The target is the flagellar protein FliT from Larsenimonas rhizosphaerae.

Target sequence: MNDVEKSYQALVRITNSVLDAADNEDMERLAALRTQHDDAIQAVKAADEAAGTDAEFPDKARVLAFLIAKNEQIAVLLNQNKDHLTRESTRQQQQGKAQKAYLSQSI

Starting antibody Fv, numbered sequentially along each chain: VH: EVQLVESGAEVVKPGASVKMSCKASGYNFTIYSMHWIKQTPGQGLEWIGAIYPGNGETSYTQKFKVKATLTSDKSSSTAYMQLSSLTSEDSAVYFCARPWTRNYGLFAYWGQGTSVTVSS VL: DIVMTQSPASLTVSLGQRATISCRASKSLLAFWMNYLHWYQQRPGQPPKLLIYLASQLASGVPARFNGSGSGTDFTLNIHPVEEEDAATYYCQHGVDLPLTFGSGTKLEIK

The two are predicted to dock like this:
Amino acid sequence: MNDVEKSYQALVRITNSVLDAADNEDMERLAALRTQHDDAIQAVKAADEAAGTDAEFPDKARVLAFLIAKNEQIAVLLNQNKDHLTRESTRQQQQGKAQKAYLSQSI
Amino acid sequence: EVQLVESGAEVVKPGASVKMSCKASGYNFTIYSMHWIKQTPGQGLEWIGAIYPGNGETSYTQKFKVKATLTSDKSSSTAYMQLSSLTSEDSAVYFCARPWTRNYGLFAYWGQGTSVTVSS
Amino acid sequence: DIVMTQSPASLTVSLGQRATISCRASKSLLAFWMNYLHWYQQRPGQPPKLLIYLASQLASGVPARFNGSGSGTDFTLNIHPVEEEDAATYYCQHGVDLPLTFGSGTKLEIK
Repeated sequence: MNDVEKSYQALVRITNSVLDAADNEDMERLAALRTQHDDAIQAVKAADEAAGTDAEFPDKARVLAFLIAKNEQIAVLLNQNKDHLTRESTRQQQQGKAQKAYLSQSI
Repeated sequence: EVQLVESGAEVVKPGASVKMSCKASGYNFTIYSMHWIKQTPGQGLEWIGAIYPGNGETSYTQKFKVKATLTSDKSSSTAYMQLSSLTSEDSAVYFCARPWTRNYGLFAYWGQGTSVTVSS
Repeated sequence: DIVMTQSPASLTVSLGQRATISCRASKSLLAFWMNYLHWYQQRPGQPPKLLIYLASQLASGVPARFNGSGSGTDFTLNIHPVEEEDAATYYCQHGVDLPLTFGSGTKLEIK
């Protein structure tokens, strides 16, 4: 598995962890995952920049669509499921929007 | 605590219809799909279909498209399944079930089951 | 439809020994670097309970003596050491696409 594919795999894994923590309303875990999520996003950006269009990653478009949908689910869950907002819930929602914008451009 | 509470057992005659309920509590009913699963001794577990209460969309296994109708009521957080034109083959226990947000196509929470007996 | 084939249909195991249950899918369950294969335990008179998800991940509260493995089309549930409370029927189920389908079940008995 090449570096681009590895970076996207790591991002998928951490994105699912964030969804799990949000689903369980586990704000301590959401806070703990923030750095890992940021790091995974930066690793994807770095790997995309280094590889350009040369990487063998045939499912990339499908993986991008998956990640966009999952970030939308995170935003919806954190926004609709609570009558109150916490600093971490708002930060995760904003981070998801930024990630979606980047990923949408990469298609 | 997530809970799914199903309506009580039904004894019905062939050709009739039955409508069962699954009342959800402990979560936002509109952001998770609700699934229905049939259990019989000879055929095990069969996925019937799902409804997404947020927009009312449904999906069915082909076998059940005519047999089952899934609906929901957001204001009471209740999902419904109606079975029509009942035969002895419809005698079973029917479960409602809900996935996690990540879904994965799995069933994390289950109702206690509604027993339907079709007898002449 | 994806056909899920479980074996054996029933299994009798001595207390403390290993129980091994197989599940085979007619199509690969691997997507997004995850195997969409789940295991359920159903005790008599109860609904199924999620046991293992994504082939190998233990659901919350499930003891470590349960172990899931496999990839693609071939999957295994191992229980070691088997305890009396493990007497139940076990189902595999795929989550790849609709319709969702289950294996036919494996009844585990403890002698």

All structures here are predicted, and the binding outcomes are computed from them rather than measured.

## Step 1: light M34Y

Light M34Y is evaluated against the starting design, our first reference, and is predicted to hurt binding. The methionine, in CDR-L1, only grazes target V12, N16 and F66. Tyrosine yields no reliable pose, so its contacts are unknown. The reference stays.

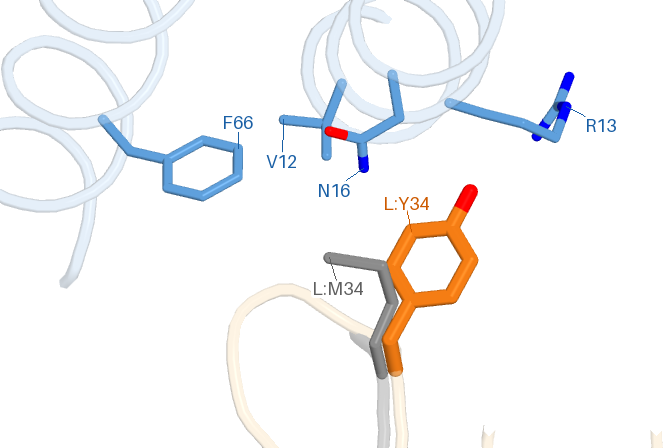
Light M34Y near target V12, R13, N16 and F66, with the old side chain gray, the new one orange and target residues blue. These views use one predicted model apiece and draw its polar contacts as dashes; the text counts only contacts that most of the models share.

## Step 2: light M34F

With light M34F, predicted affinity diminishes versus the reference. Phenylalanine also leaves the pose uncertain, so tyrosine's hydroxyl is probably not the issue. A rigid ring may fit poorly where methionine can bend. The swap is dropped.

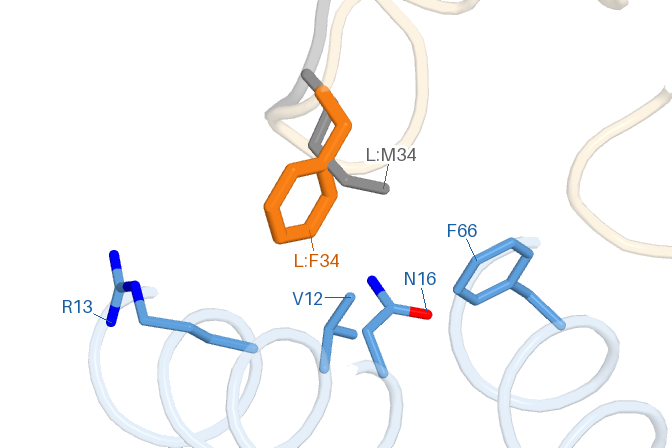
Light M34F near target V12, R13, N16 and F66.

## Step 3: heavy I31R

Heavy I31R gives predicted affinity parity. In CDR-H1, isoleucine brushes target L77 and Q80. Arginine forms salt bridges with target D23 and E25, packs against E25 and hydrogen-bonds to N81. Heavy Y32 adds a bond to the target D23 backbone, and heavy T101 engages target D20.

Positive charge suits this acidic patch, yet the extra contacts bring no clear gain, perhaps because exposed charges give up favorable contact with water to pair. The reference keeps I31.

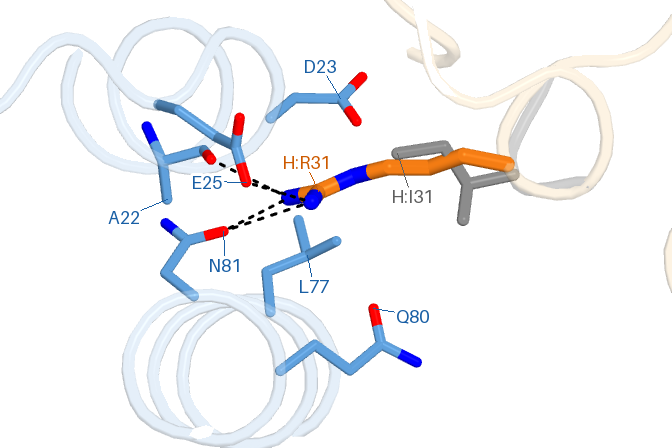
Heavy I31R near target D23, E25 and N81, with the old binder laid onto the new pose.

## Step 4: light M34L

Light M34L is likely detrimental to binding relative to the reference. Leucine is close to methionine in size, but it too gives no dependable pose. The unbranched, flexible chain may matter for the loop's shape, as its faint target contacts do not explain these losses. M34 stays.

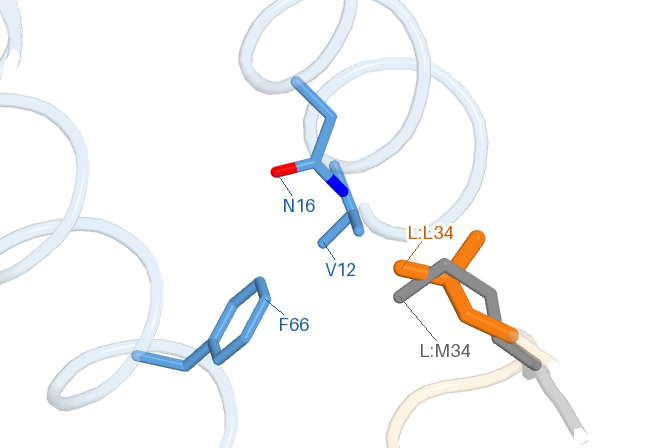
Light M34L near target V12, N16 and F66.

## Step 5: heavy N28T and I31R

Heavy N28T and I31R are evaluated together and are predicted to help binding. In CDR-H1, N28 skims target Q80, while T28 makes no lasting contact. R31 trades isoleucine's faint contacts for hydrogen bonds to the backbone of target A22 and D23, plus packing and a salt bridge with E25. Heavy Y32 moves its bond from the target D23 side chain to the backbone, and heavy T101 engages target D20.

Since I31R alone is neutral, N28T appears to contribute, at least alongside arginine, possibly by settling the loop. The pair becomes the reference.

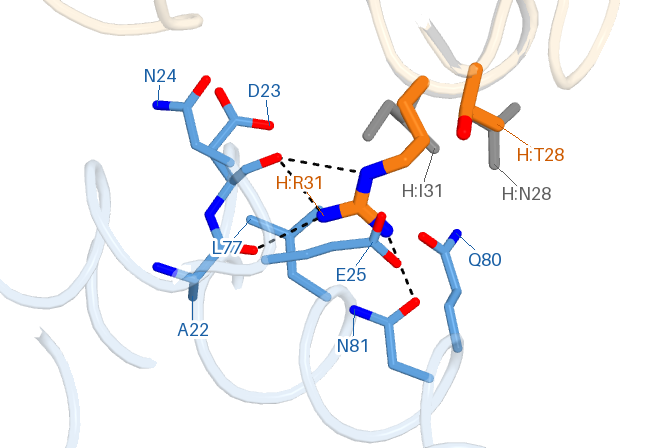
Heavy N28T and I31R near target A22, D23, E25 and Q80, with the old binder laid onto the new pose.

## Step 6: heavy Y104I

With heavy Y104I, predicted affinity falls far below the reference. This CDR-H3 tyrosine hydrogen-bonds to target D20. Isoleucine has neither its reach nor a donor for the carboxylate, which may be why no reliable pose emerges. Y104 stays.

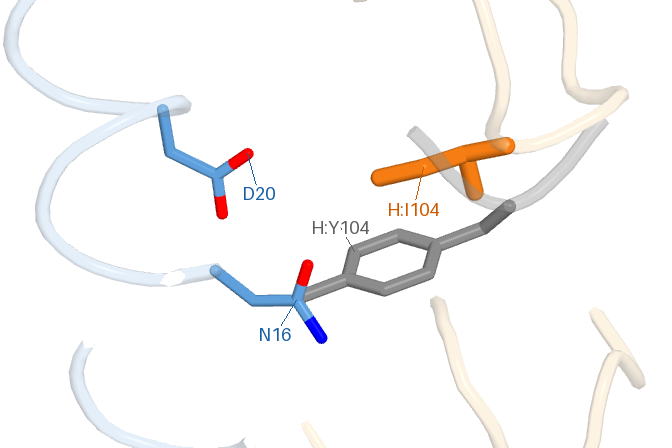
Heavy Y104I near target N16 and D20.

## Step 7: heavy Y32R

Heavy Y32R gives a predicted affinity gain. The CDR-H1 tyrosine packs against target D23 and hydrogen-bonds to its backbone and to N24. Arginine keeps all this, adding a salt bridge with D23 and packing against N24. Heavy T28 gains a hydrogen bond to target E25 and light W33 to target E5, while heavy R31 and T101 lose bonds to target D23.

The charge may help, or a nonaromatic side chain may simply fit better. R32 enters the reference.

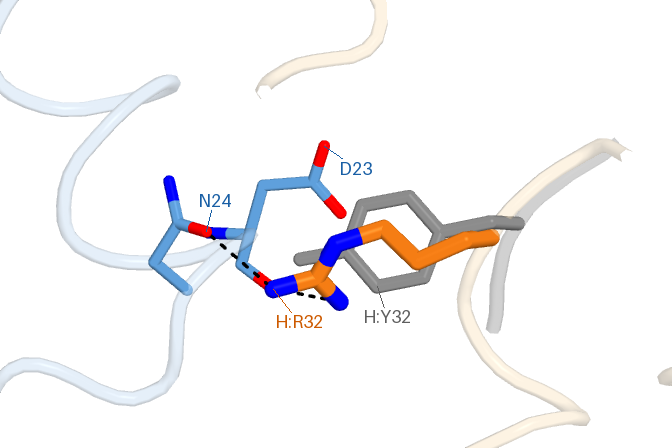
Heavy Y32R near target D23 and N24.

## Step 8: heavy R102L

Heavy R102L is likely very detrimental to binding. In CDR-H3, R102 lies against target L19, D23 and L77, holding D23 through both a salt bridge and a backbone hydrogen bond. Leucine gives no trustworthy pose. It could offer nonpolar packing, but lacks the length and charged tip that seem to suit this mixed surface. The swap is dropped.

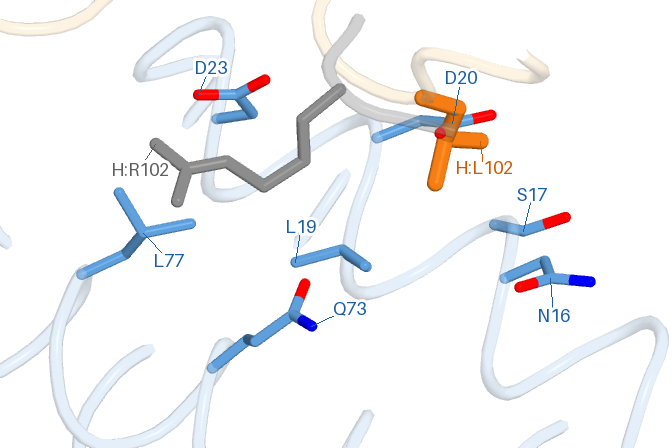
Heavy R102L near target L19, D23 and L77, with the variant laid onto the earlier design's pose.

## Step 9: heavy R102N and light Y36N

Heavy R102N and light Y36N, evaluated as a pair, are predicted to hurt binding. N102 keeps its backbone bond to target D23 but loses the salt bridge and packing. Light Y36, in CDR-L1, just reaches target F66, and asparagine has no stable contact. Heavy R32 and W100 also lose contacts with target N24, and heavy N103 loses its bond to the target N16 backbone.

Losing arginine is a plausible cause, though the swaps are not separated. Neither is kept.

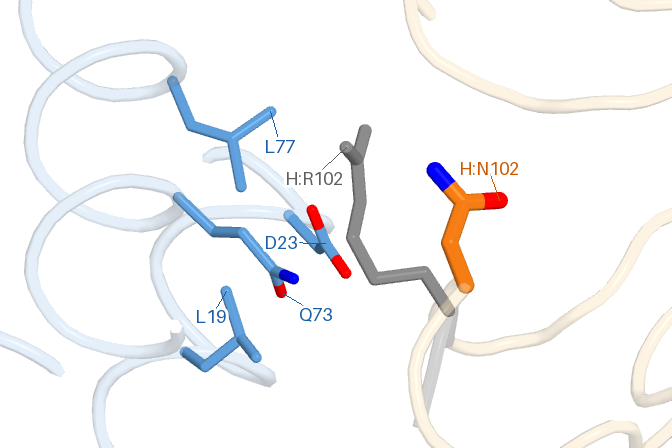
Heavy R102N near target L19, D23, Q73 and L77.

## Step 10: heavy N103L

With heavy N103L, predicted affinity drops sharply versus the reference. This CDR-H3 asparagine rests on target L19 and hydrogen-bonds to the N16 backbone, D20 and K70. Its amide both donates and accepts, suiting a site between an acid and a base. Leucine is similar in size but can do neither, and the pose becomes uncertain. N103 stays.

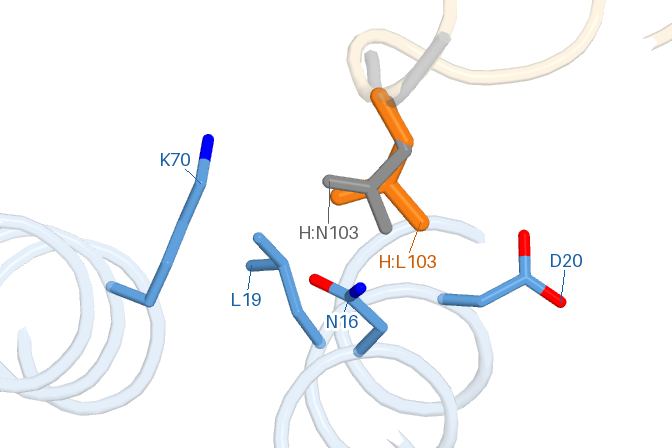
Heavy N103L near target N16, L19, D20 and K70.

## Step 11: heavy R98T, W100S and N103H

Heavy R98T, W100S and N103H give a large predicted affinity loss, with no reliable pose. Within CDR-H3, R98 grazes target N24 and the W100 backbone hydrogen-bonds to it. Smaller residues might loosen the loop, and histidine may not reproduce the bonding geometry of N103. No single swap can be blamed, and all are dropped.

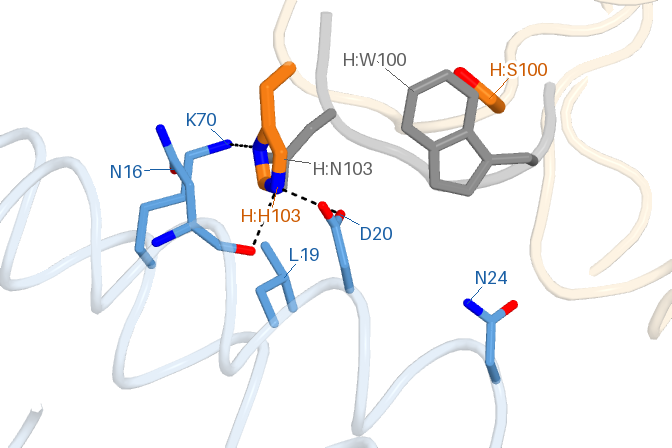
Heavy W100S and N103H near target N16, D20, N24 and K70.

## Step 12: heavy R31Y, R98Q and Y104Q

Heavy R31Y, R98Q and Y104Q together are likely very detrimental to binding. In the reference, R31 packs against target E25, R98 brushes N24 and Y104 bonds to D20. The variant removes positive charge near an acidic surface and shortens the donor at 104, and its pose is unresolved. Any of these could matter. The reference stands.

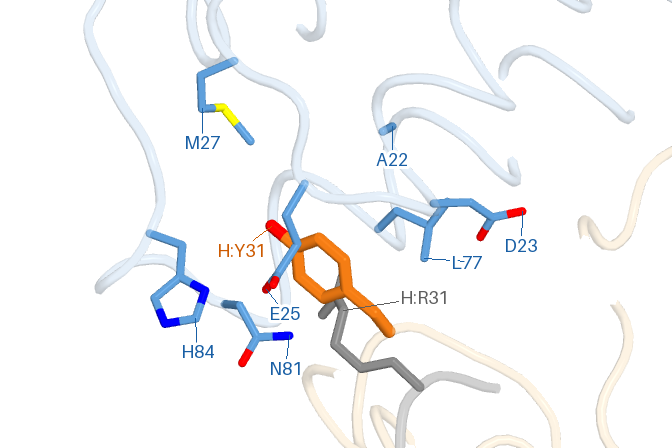
Heavy R31Y near target A22, D23, E25 and L77.

## Step 13: heavy R32L

Heavy R32L is evaluated and is predicted to help binding greatly. Leucine gives up arginine's salt bridge, hydrogen bonds and contact with target N24, keeping only the packing against D23. Heavy R31 now packs against target D23 and L77, and heavy T101 against D23, while heavy W100 loses its backbone bond to target N24.

The salt bridge at 32 is therefore dispensable in the model. With heavy R102 already pairing with target D23, a compact nonpolar residue may let its neighbors sit closer than tyrosine or arginine does. L32 enters the reference.

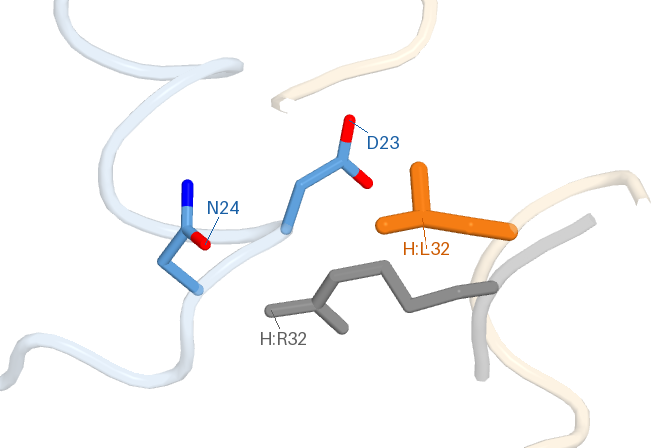
Heavy R32L near target D23 and N24.

## Step 14: heavy L32I, T101G and R102L

With heavy L32I, T101G and R102L, predicted affinity diminishes steeply, and no dependable pose remains. Isoleucine changes the branching against target D23, and glycine removes the side chain that bonds to D20 and packs against D20 and D23. R102L is already very costly alone and could account for the result, so we learn little about the other swaps. None is kept.

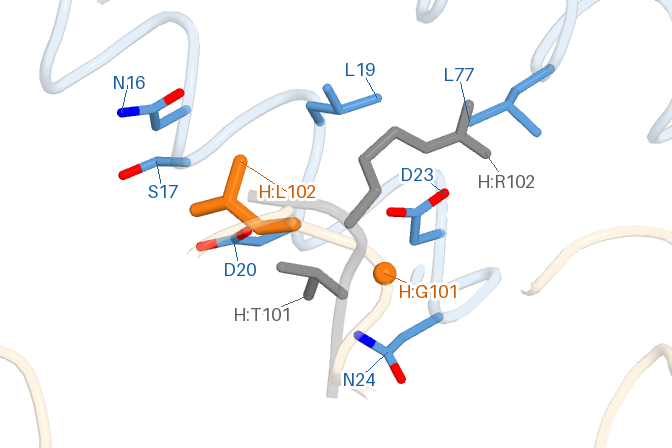
Heavy T101G and R102L near target L19, D20 and D23, with the variant laid onto the earlier design's pose.

## Step 15: heavy R102K and N103L

Heavy R102K and N103L give a large predicted affinity loss and an uncertain pose. Lysine keeps the charge that pairs with target D23, but leucine again removes the amide serving target N16, D20 and K70. Since N103L alone does similar damage, whether lysine can replace arginine remains open. The reference is unchanged.

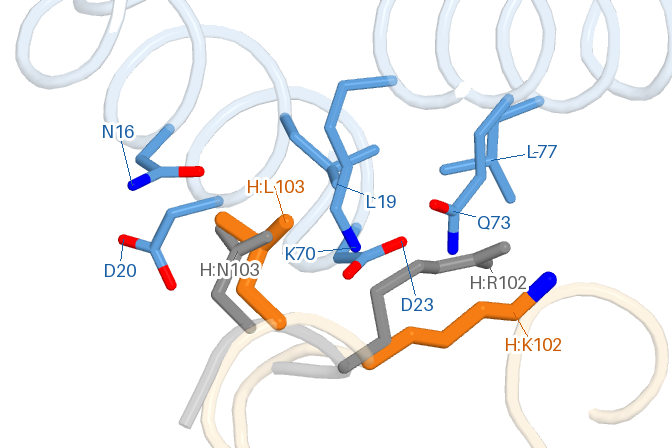
Heavy R102K and N103L near target N16, D20, D23 and K70.

## Step 16: heavy P99F, heavy T101S and light W33Y

Heavy P99F, heavy T101S and light W33Y are likely beneficial for binding relative to the reference. In CDR-H3, P99 has no persistent contact, whereas phenylalanine packs against target Q105. S101 preserves threonine's hydrogen bond to target D20 and its packing against D20 and D23. In CDR-L1, Y33 keeps tryptophan's bond to target E5 and packing against E5, Q9 and V12, gaining M1 but leaving Y8, F57 and V63.

The pose shifts. Heavy T28 and W100 gain backbone bonds to target E25 and N24 respectively, and heavy R102 bonds to target Q73. Heavy R31 loses its salt bridge with target E25 and its packing against L77, and heavy N103 leaves target L19. Credit cannot be divided among the swaps, and all are carried forward.

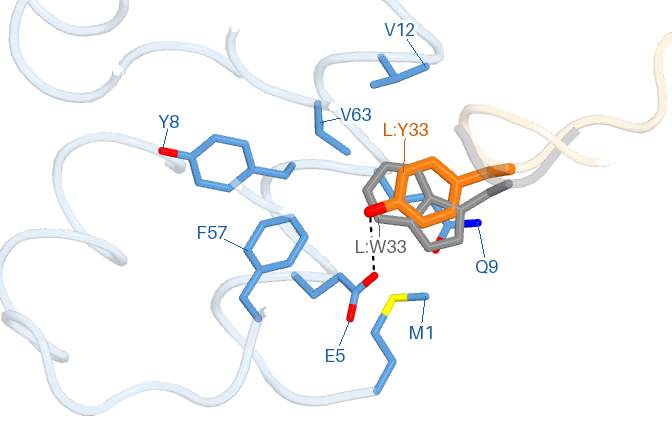
Light W33Y near target M1, E5, Q9 and V12.

## The resulting design

The best design carries heavy N28T, I31R, Y32L, P99F and T101S with light W33Y. It has a confidently modelled interface and is predicted to bind far better than the start.

Final sequence: VH: EVQLVESGAEVVKPGASVKMSCKASGYTFTRLSMHWIKQTPGQGLEWIGAIYPGNGETSYTQKFKVKATLTSDKSSSTAYMQLSSLTSEDSAVYFCARFWSRNYGLFAYWGQGTSVTVSS VL: DIVMTQSPASLTVSLGQRATISCRASKSLLAFYMNYLHWYQQRPGQPPKLLIYLASQLASGVPARFNGSGSGTDFTLNIHPVEEEDAATYYCQHGVDLPLTFGSGTKLEIK

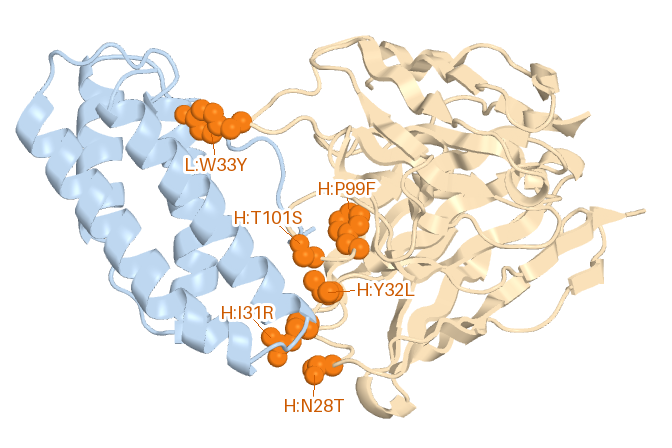
The whole final complex, with the target pale blue, the binder pale orange and side chains that differ from the start as orange spheres.

## What FliT favors

The predictions favor a CDR-H3 anchored on the helical stretch of target N16, L19, D20 and D23. Heavy 102 prefers arginine, which combines packing with a salt bridge to target D23. Heavy 103 prefers an amide linking target N16, D20 and K70. Tyrosine at heavy 104 and a small hydroxyl residue at heavy 101 supply hydrogen bonds to target D20.

In CDR-H1, the predictions favor leucine at heavy 32 against target D23, and heavy T28 paired with R31 near target E25. Light F32 covers target R62, V63 and F66, while an aromatic donor at light 33 meets target E5 and V12. The target's C-terminal tail also meets heavy F99 at Q105, and heavy A50, heavy S59 and light L98 at I107, though these contacts are not tested individually.

The predictions disfavor aliphatic replacements at heavy 102 to 104, and rings or leucine at light 34. They also caution against adding charge simply because the surface is acidic, since arginine is neutral alone at heavy 31 and falls well short of leucine at heavy 32.